The target was a leucine-rich repeat domain-containing protein from Encephalitozoon.

Target sequence: MRLGTGVIGAMWIIDTVFSLRGREKYVCLNYSGRRERNVPREVFESIMRGEKIIELDISRNNIDRLPPYFEKLSFVKVLDASNNELKYISDSILGLASLEKLNLNNNNLLYLPKEITLLEHLEELSVRNNQLRMLPEEIHNMDSLVRLDLGNNELAALPFGIGALDNLRILNLEGNLFNTLPLILGYLENLEKIIFTKNKRLRKIPRKLIEILADSKSLVLLDLRGNNRLREESSGDNVGWKELKNILGNKVKLSQEEEN

Starting nanobody (VHH) binder, numbered sequentially along the chain: QVQLQESGGGLVQPGGSLRLSCAASGFTLSKYFISWVRQAPEKGLEWVSTIKGKGGRTYYKDSVKGRFTVSRDNAKNTLYLQMNSLKPEDAAQYYCARPSFEAEDPEDGNFDLRGQGTQVTVSS

Modelled complex:
């Protein structure tokens, strides 16, 4: 094969770029569980062949960064980068403009960059088992989000903007560091399930929140099991677990009621 | 340059009505939660109502449900509080306020923007 810039070479270069545009090849790539220290070169080669990667699974490797060429993955709808060694997410994530599901579970993330909130089509974000201490304030931009899993992180508060996520149905906050059930949860209009298990510092449940949740037409589950510091009796502006059960009935799950 | 300005307060008889306005400048009202809060003499700041940014759903303190209505005119970048069936206990200085991104709820005193307020007086 001749590699030149002459008339033939120019046509080959043009054919490589534009011919690949005319022959749409949609691929799903699975490189899970391969002990790779870097994202496999095959991902880059697929891009260079003009293939449109729809799903990419690079989970269960030893990857510590996503390479800059990820900005070119504009057709990826599902990215599984779970069970790796990621410490941060680079700005190249912005290039995944079609992304609908992102799995970052079981990494070493200390924060989520605000750029992740620009992923306009993201419906499911899972960042379980990381070291997150806060979420970006711009989370209010994530209008498509339906499922958010933040379990087993180091969160003690939520940004107020989370209450703007009108499509959010399932929020998992298991195993975090909350002292108080956040009032902002009452502003999630279509929320169906709140998983708040194993927040061992949880002592306060605001009465106003529970009054809002009792009137919710969408809420099916508030799971508070494993929160052993909850008081039995109500005190002022806070609800005890007995009154909580009386108000919410079968919608709330409590370890205290399992003593049958 | 980022401001909230309340207006529309005044004196009204019990059972009367008033409409408060909150004009925003320097930012788009409909992108934020905005709260109406009030402060009566000898009392702390009391939450009255909140409107969500997108979608515009409204939330009310129980004592004002059915009597107060929040609305928003996006073209004028202005929020309104329609207060009907006013009671003496509704007399207060009324503020519109934008909760900070670090606030845990619209009811705490952690606002990043608040107007100067407008006085509502209810007397016979």

All structures and binding effects were predicted from computer models of the interface, not measured.

Following replacements that put alanine in place of Phe33 (CDR1) and lysine in place of Glu107 (CDR3), the binder–target complex showed impaired predicted binding. Neither this design nor the starting binder could be placed reliably on the target, so contacts could not explain the difference. The starting binder remained the reference, the best design so far and the basis for the next.

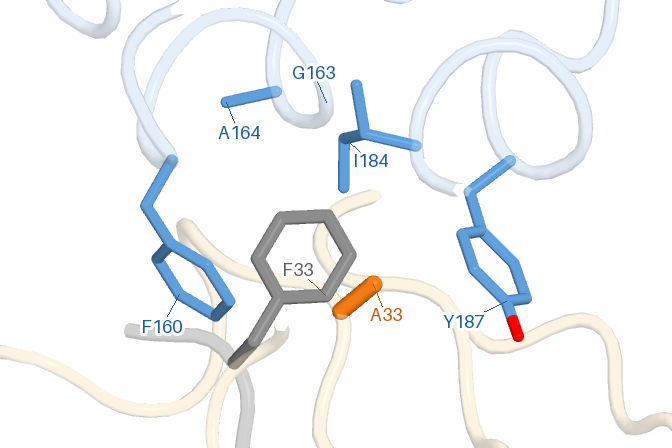
Alanine (orange, new) in place of Phe33 (gray, old), with target Phe160, Ile184 and Tyr187 (blue). Each close-up shows one of several predicted models, with close polar atoms joined by dashes; the text counts only contacts that most of the models share.

Applied to the reference, serine in place of Gly55 (CDR2) and phenylalanine in place of Ser100 (CDR3) favored predicted binding. The binder now adopted a defined pose, with Ser55 grazing target Asp166 and Glu189, and Phe100 just reaching target Phe160. Such light contacts did not reveal which replacement helped. Both were carried forward.

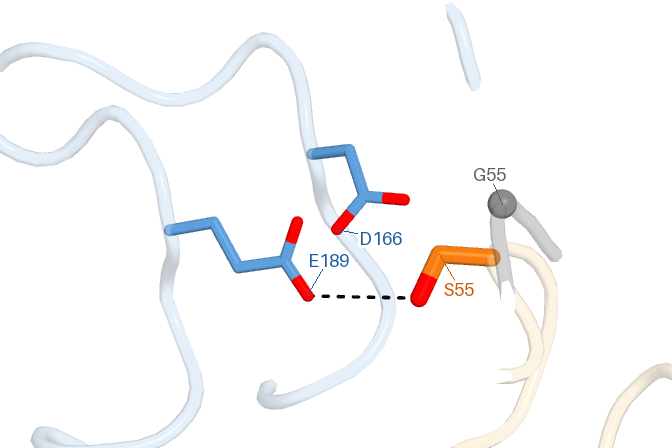
Serine in place of Gly55, with target Asp166 and Glu189.

Against the new reference, a design with tryptophan in place of Lys52 and histidine in place of Arg57, both in CDR2, was predicted to lose heavily on binding. Lys52 had formed salt bridges with target Asp166 and Glu189 and hydrogen bonds to the target backbone at Gly163 and Tyr187, while Arg57 had rested against target Glu189. No reliable pose remained, plausibly because a bulky, neutral indole could not replace the lysine's charged amine.

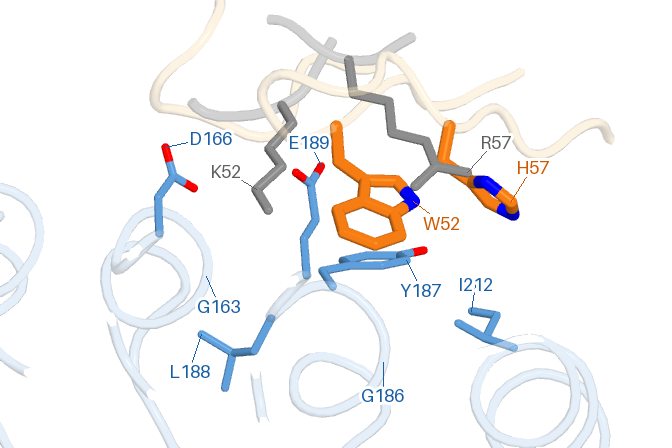
Tryptophan in place of Lys52 and histidine in place of Arg57, with target Gly163, Asp166, Tyr187 and Glu189.

According to the prediction, asparagine in place of Lys52 and glutamate in place of Gly53 made the binder far worse at holding the target. Its placement became uncertain. Asparagine lacked the reach and charge behind the lysine's salt bridges, and glutamate, replacing a glycine that had brushed target Ala164, may have brought a repelling charge toward the same acidic patch.

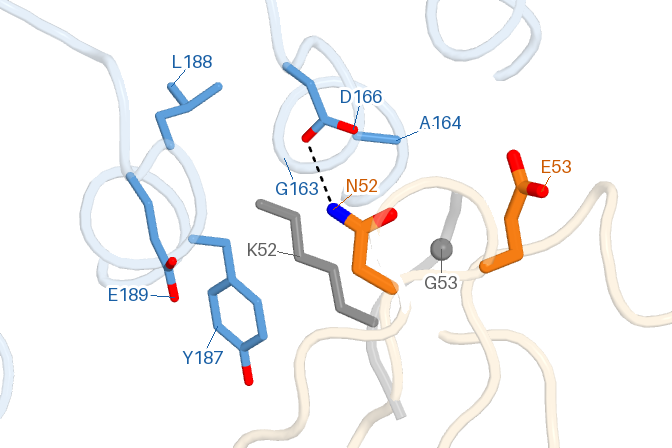
Asparagine in place of Lys52 and glutamate in place of Gly53, with target Ala164, Asp166 and Glu189.

Asparagine in place of Tyr32 (CDR1) and aspartate in place of Phe101 (CDR3) amounted to a large predicted impairment. Tyr32 had lain against target His140, and Phe101 against target Glu137 and Pro159. The tyrosine's packing was probably lost, and aspartate may have been repelled by target Glu137, although there was no dependable pose to inspect.

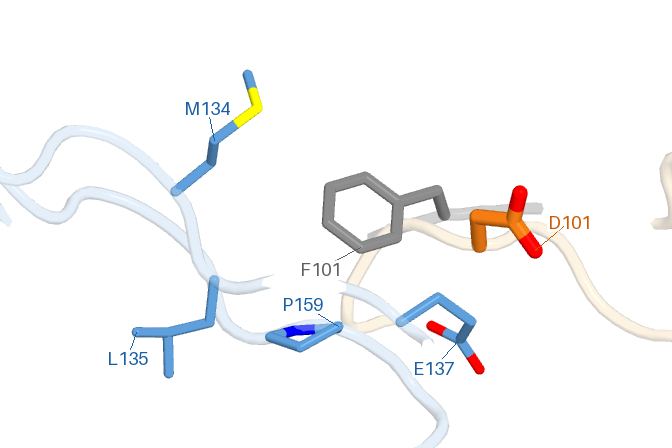
Aspartate in place of Phe101, with target Glu137 and Pro159.

With phenylalanine in place of Ser55, serine in place of Arg57 and alanine in place of Pro99 (CDR3), the complex showed severely impaired binding in the model and no settled pose. A phenyl ring may have suited the acidic target residues Asp166 and Glu189 poorly. Shortening Arg57 beside target Glu189, or removing the rigid proline that had leaned on target Phe160, could also have contributed.

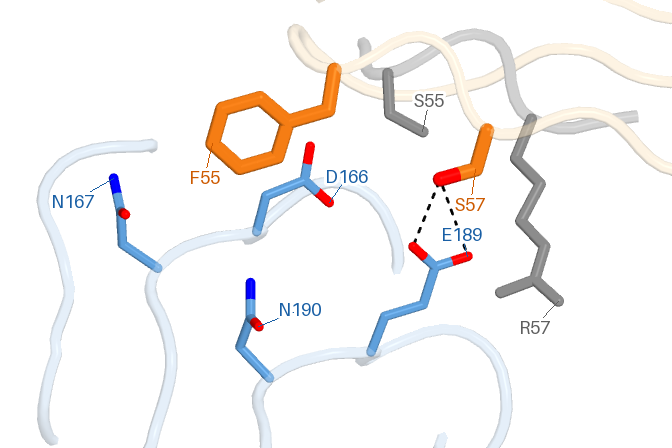
Phenylalanine in place of Ser55 and serine in place of Arg57, with target Asp166 and Glu189.

Applied to the reference, histidine in place of Phe33 and arginine in place of Lys54 (CDR2) strongly disfavored predicted binding. Phe33 had covered target Gly163, Ile184 and Tyr187. Lys54 had paired with target Asp143, touched target Ala164 and hydrogen-bonded to the backbone of target His140. The pose became uncertain, perhaps because histidine was too polar for the hydrophobic patch or because arginine kept the charge but changed its geometry.

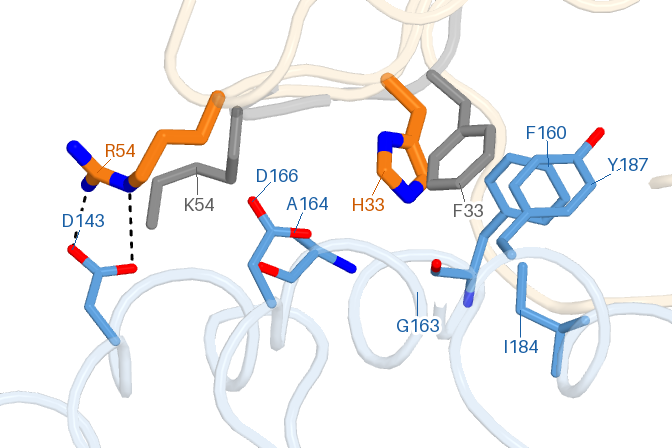
Histidine in place of Phe33 and arginine in place of Lys54, with target Asp143, Gly163, Ile184 and Tyr187.

Against the reference, threonine in place of Tyr32 and asparagine in place of Gly53 lost on computed binding. The design had no trustworthy placement. Threonine offered no ring to set against target His140, and asparagine may have crowded the space beside target Ala164.

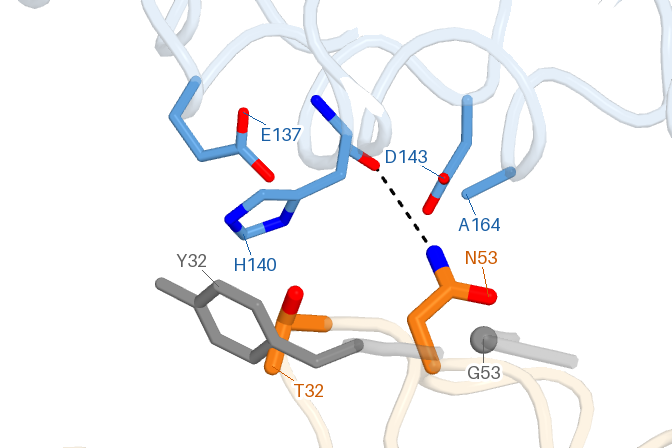
Threonine in place of Tyr32 and asparagine in place of Gly53, with target His140 and Ala164.

According to the prediction, serine in place of Pro99 and glutamate in place of Asp105, both in CDR3, left the binder much worse at holding the target. The original residues had contacted target Phe160 and Leu183, respectively, and no clear pose survived. Losing the proline may have loosened the loop, as in the earlier design with alanine there, but neither design isolated that effect.

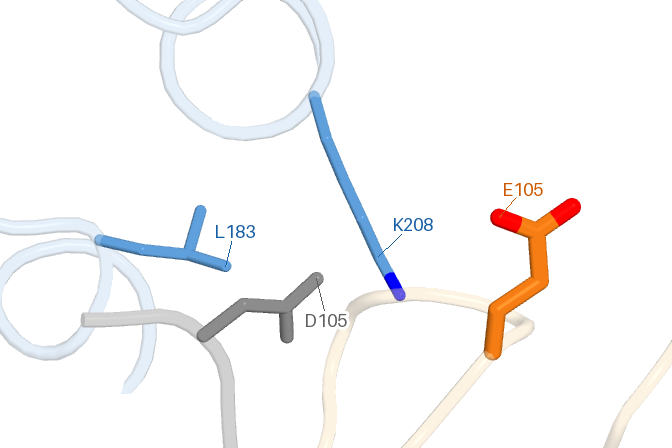
Glutamate in place of Asp105, overlaid on the earlier design's pose, with target Leu183 and Lys208.

Serine in place of Lys31 (CDR1) and leucine in place of Arg57 brought a predicted impairment, with the pose unresolved. Lys31 had lain along target His140 and hydrogen-bonded to target Asn141. Serine may have been too short to do either, and branched leucine may have fitted poorly beside target Glu189.

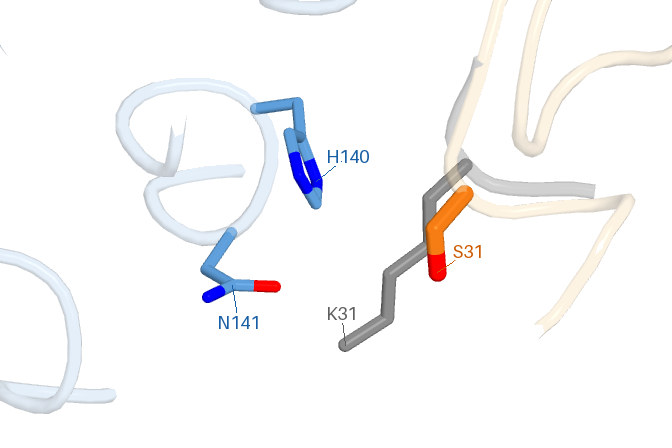
Serine in place of Lys31, with target His140 and Asn141.

With valine in place of Pro106 and leucine in place of Gly109, both in CDR3, the complex showed improved predicted binding. The pose shifted: Pro106 had met target Phe160 and Tyr187, whereas Val106 sat against the nonpolar target residues Leu183 and Pro206. Position 109 made no lasting target contact before or after. Binder Glu102 gained packing against target Leu183 and a hydrogen bond to its backbone, and Phe101 exchanged target Glu137 for Ala157. Binder Asp105 left target Leu183, and Glu107 lost its salt bridge with target Lys208. The benefit may therefore have come from resettling the whole loop. This design became the reference.

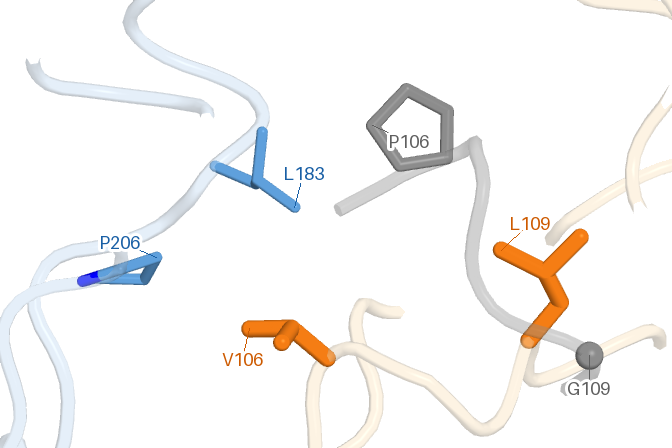
Valine in place of Pro106 and leucine in place of Gly109, with target Leu183 and Pro206 and the old binder overlaid on the new pose.

Applied to this reference, threonine in place of Phe33, lysine in place of Arg57 and valine in place of Tyr59 (CDR2) sharply disfavored modelled binding and left the placement uncertain. Phe33 had spanned the hydrophobic patch around target Phe160 and Tyr187, while Tyr59 had touched target Tyr187 and hydrogen-bonded to target Glu189. Lysine could in principle have kept the arginine's salt bridge to target Glu189, making the two lost rings the likelier cause.

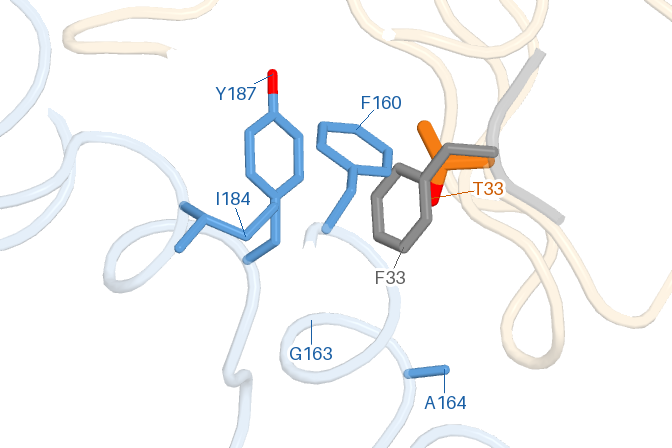
Threonine in place of Phe33, with target Phe160, Gly163, Ala164, Ile184 and Tyr187.

Against the reference, glutamine in place of Arg57, histidine in place of Phe101 and glutamate in place of Asp112 (CDR3) lost on predicted binding. Gln57 only skimmed target Glu189, without a salt bridge, and His101 kept target Pro159 but gave up Ala157 and Leu158. Asp112 had sat near the like-charged target Glu137, whereas Glu112 made no persistent contact. Any relief from repulsion apparently fell short of the losses.

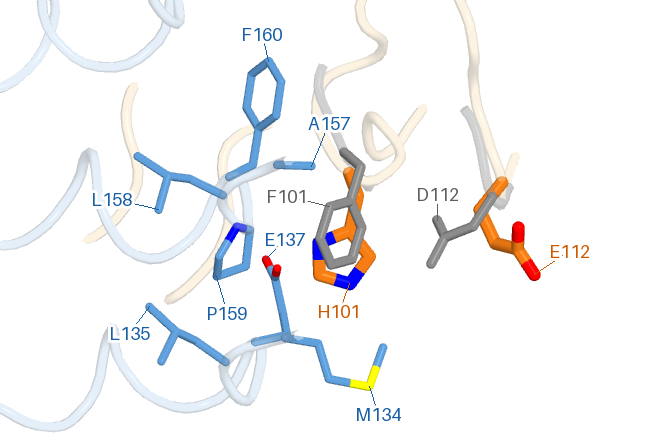
Histidine in place of Phe101 and glutamate in place of Asp112, with target Glu137, Ala157, Leu158 and Pro159.

According to the prediction, asparagine in place of Lys52 and tyrosine in place of Gly53 made the binder far worse at holding the target. No defined pose emerged. Removing the lysine's charge from between target Asp166 and Glu189 was again a plausible cause, and tyrosine may have been too large beside target Ala164.

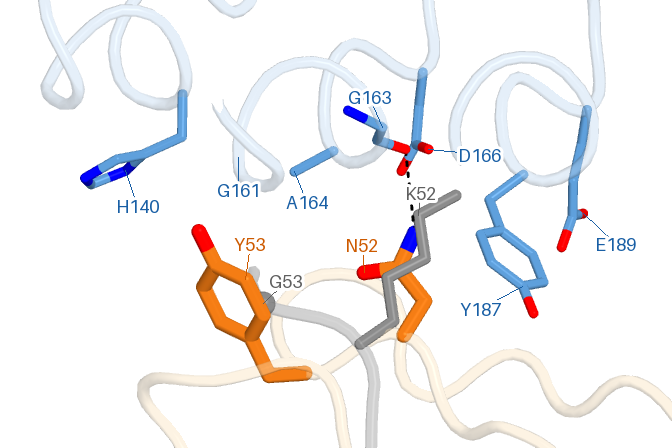
Asparagine in place of Lys52 and tyrosine in place of Gly53, with target Ala164, Asp166 and Glu189.

Methionine in place of Arg57 and serine in place of both Phe100 and Phe101 gave a large predicted improvement. Met57 still lay against target Glu189, without the salt bridge, and Ser100, the starting residue restored, kept only a light touch on target Phe160. Ser101 traded the ring's packing for a hydrogen bond to target Glu137 and a backbone-to-backbone hydrogen bond with target Phe160, perhaps because smaller side chains let the loop approach more closely. As the pose shifted, binder Ser55 gained hydrogen bonds and packing with target Asp166. Binder Phe33 left target Ile184, and Lys54 and Glu102 lost their hydrogen bonds to the target backbone. No single replacement could be credited, and all three were kept.

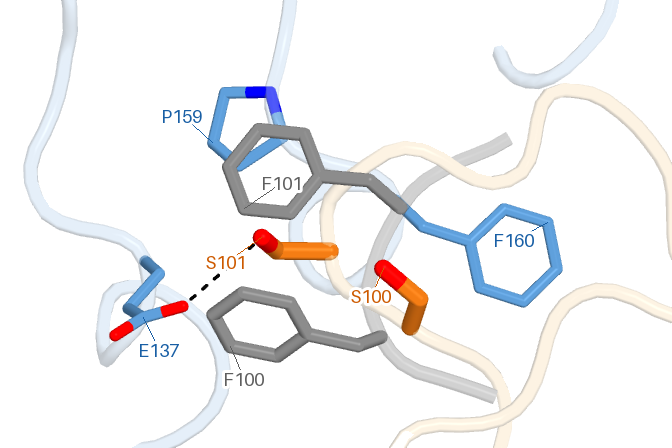
Serine in place of both Phe100 and Phe101, with target Glu137, Pro159 and Phe160 and the old binder overlaid on the new pose.

This design was the best overall, with a confidently modelled interface and far better predicted binding than the start, from which it differed by Ser55, Met57, Ser101, Val106 and Leu109.

Final binder sequence: QVQLQESGGGLVQPGGSLRLSCAASGFTLSKYFISWVRQAPEKGLEWVSTIKGKSGMTYYKDSVKGRFTVSRDNAKNTLYLQMNSLKPEDAAQYYCARPSSEAEDVEDLNFDLRGQGTQVTVSS

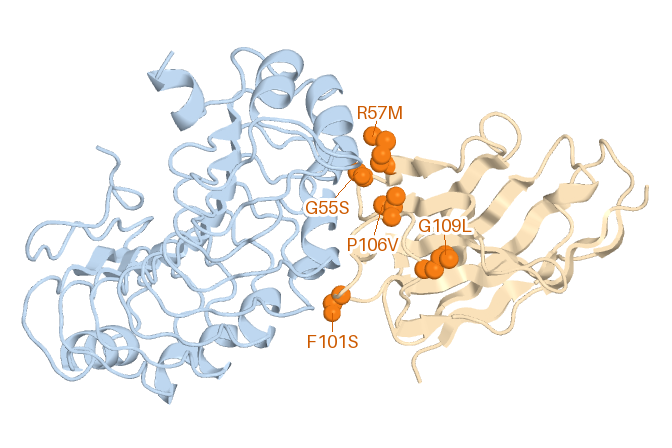
The final complex, with the target in pale blue, the binder in pale orange and side chains that differ from the start as orange spheres.

The predictions favored a binder that met the target's acidic residues with lysines: Lys52 at target Asp166 and Glu189, and Lys31 and Lys54 at target Asp143. They also favored rings, with binder Phe33, Tyr59 and Pro99 on the patch around target Phe160 and Tyr187, and Tyr32 against target His140. Small hydrogen-bonding serines suited binder positions 55 and 101, a long unbranched side chain suited 57, and nonpolar valine suited 106, while acidic Asp105 and Glu107 paired with target Lys208. Designs fared worse in the models when they removed Lys52, enlarged Gly53, replaced those ring residues or put an acidic side chain at 101. Because replacements always came in groups, each of these preferences remained an inference.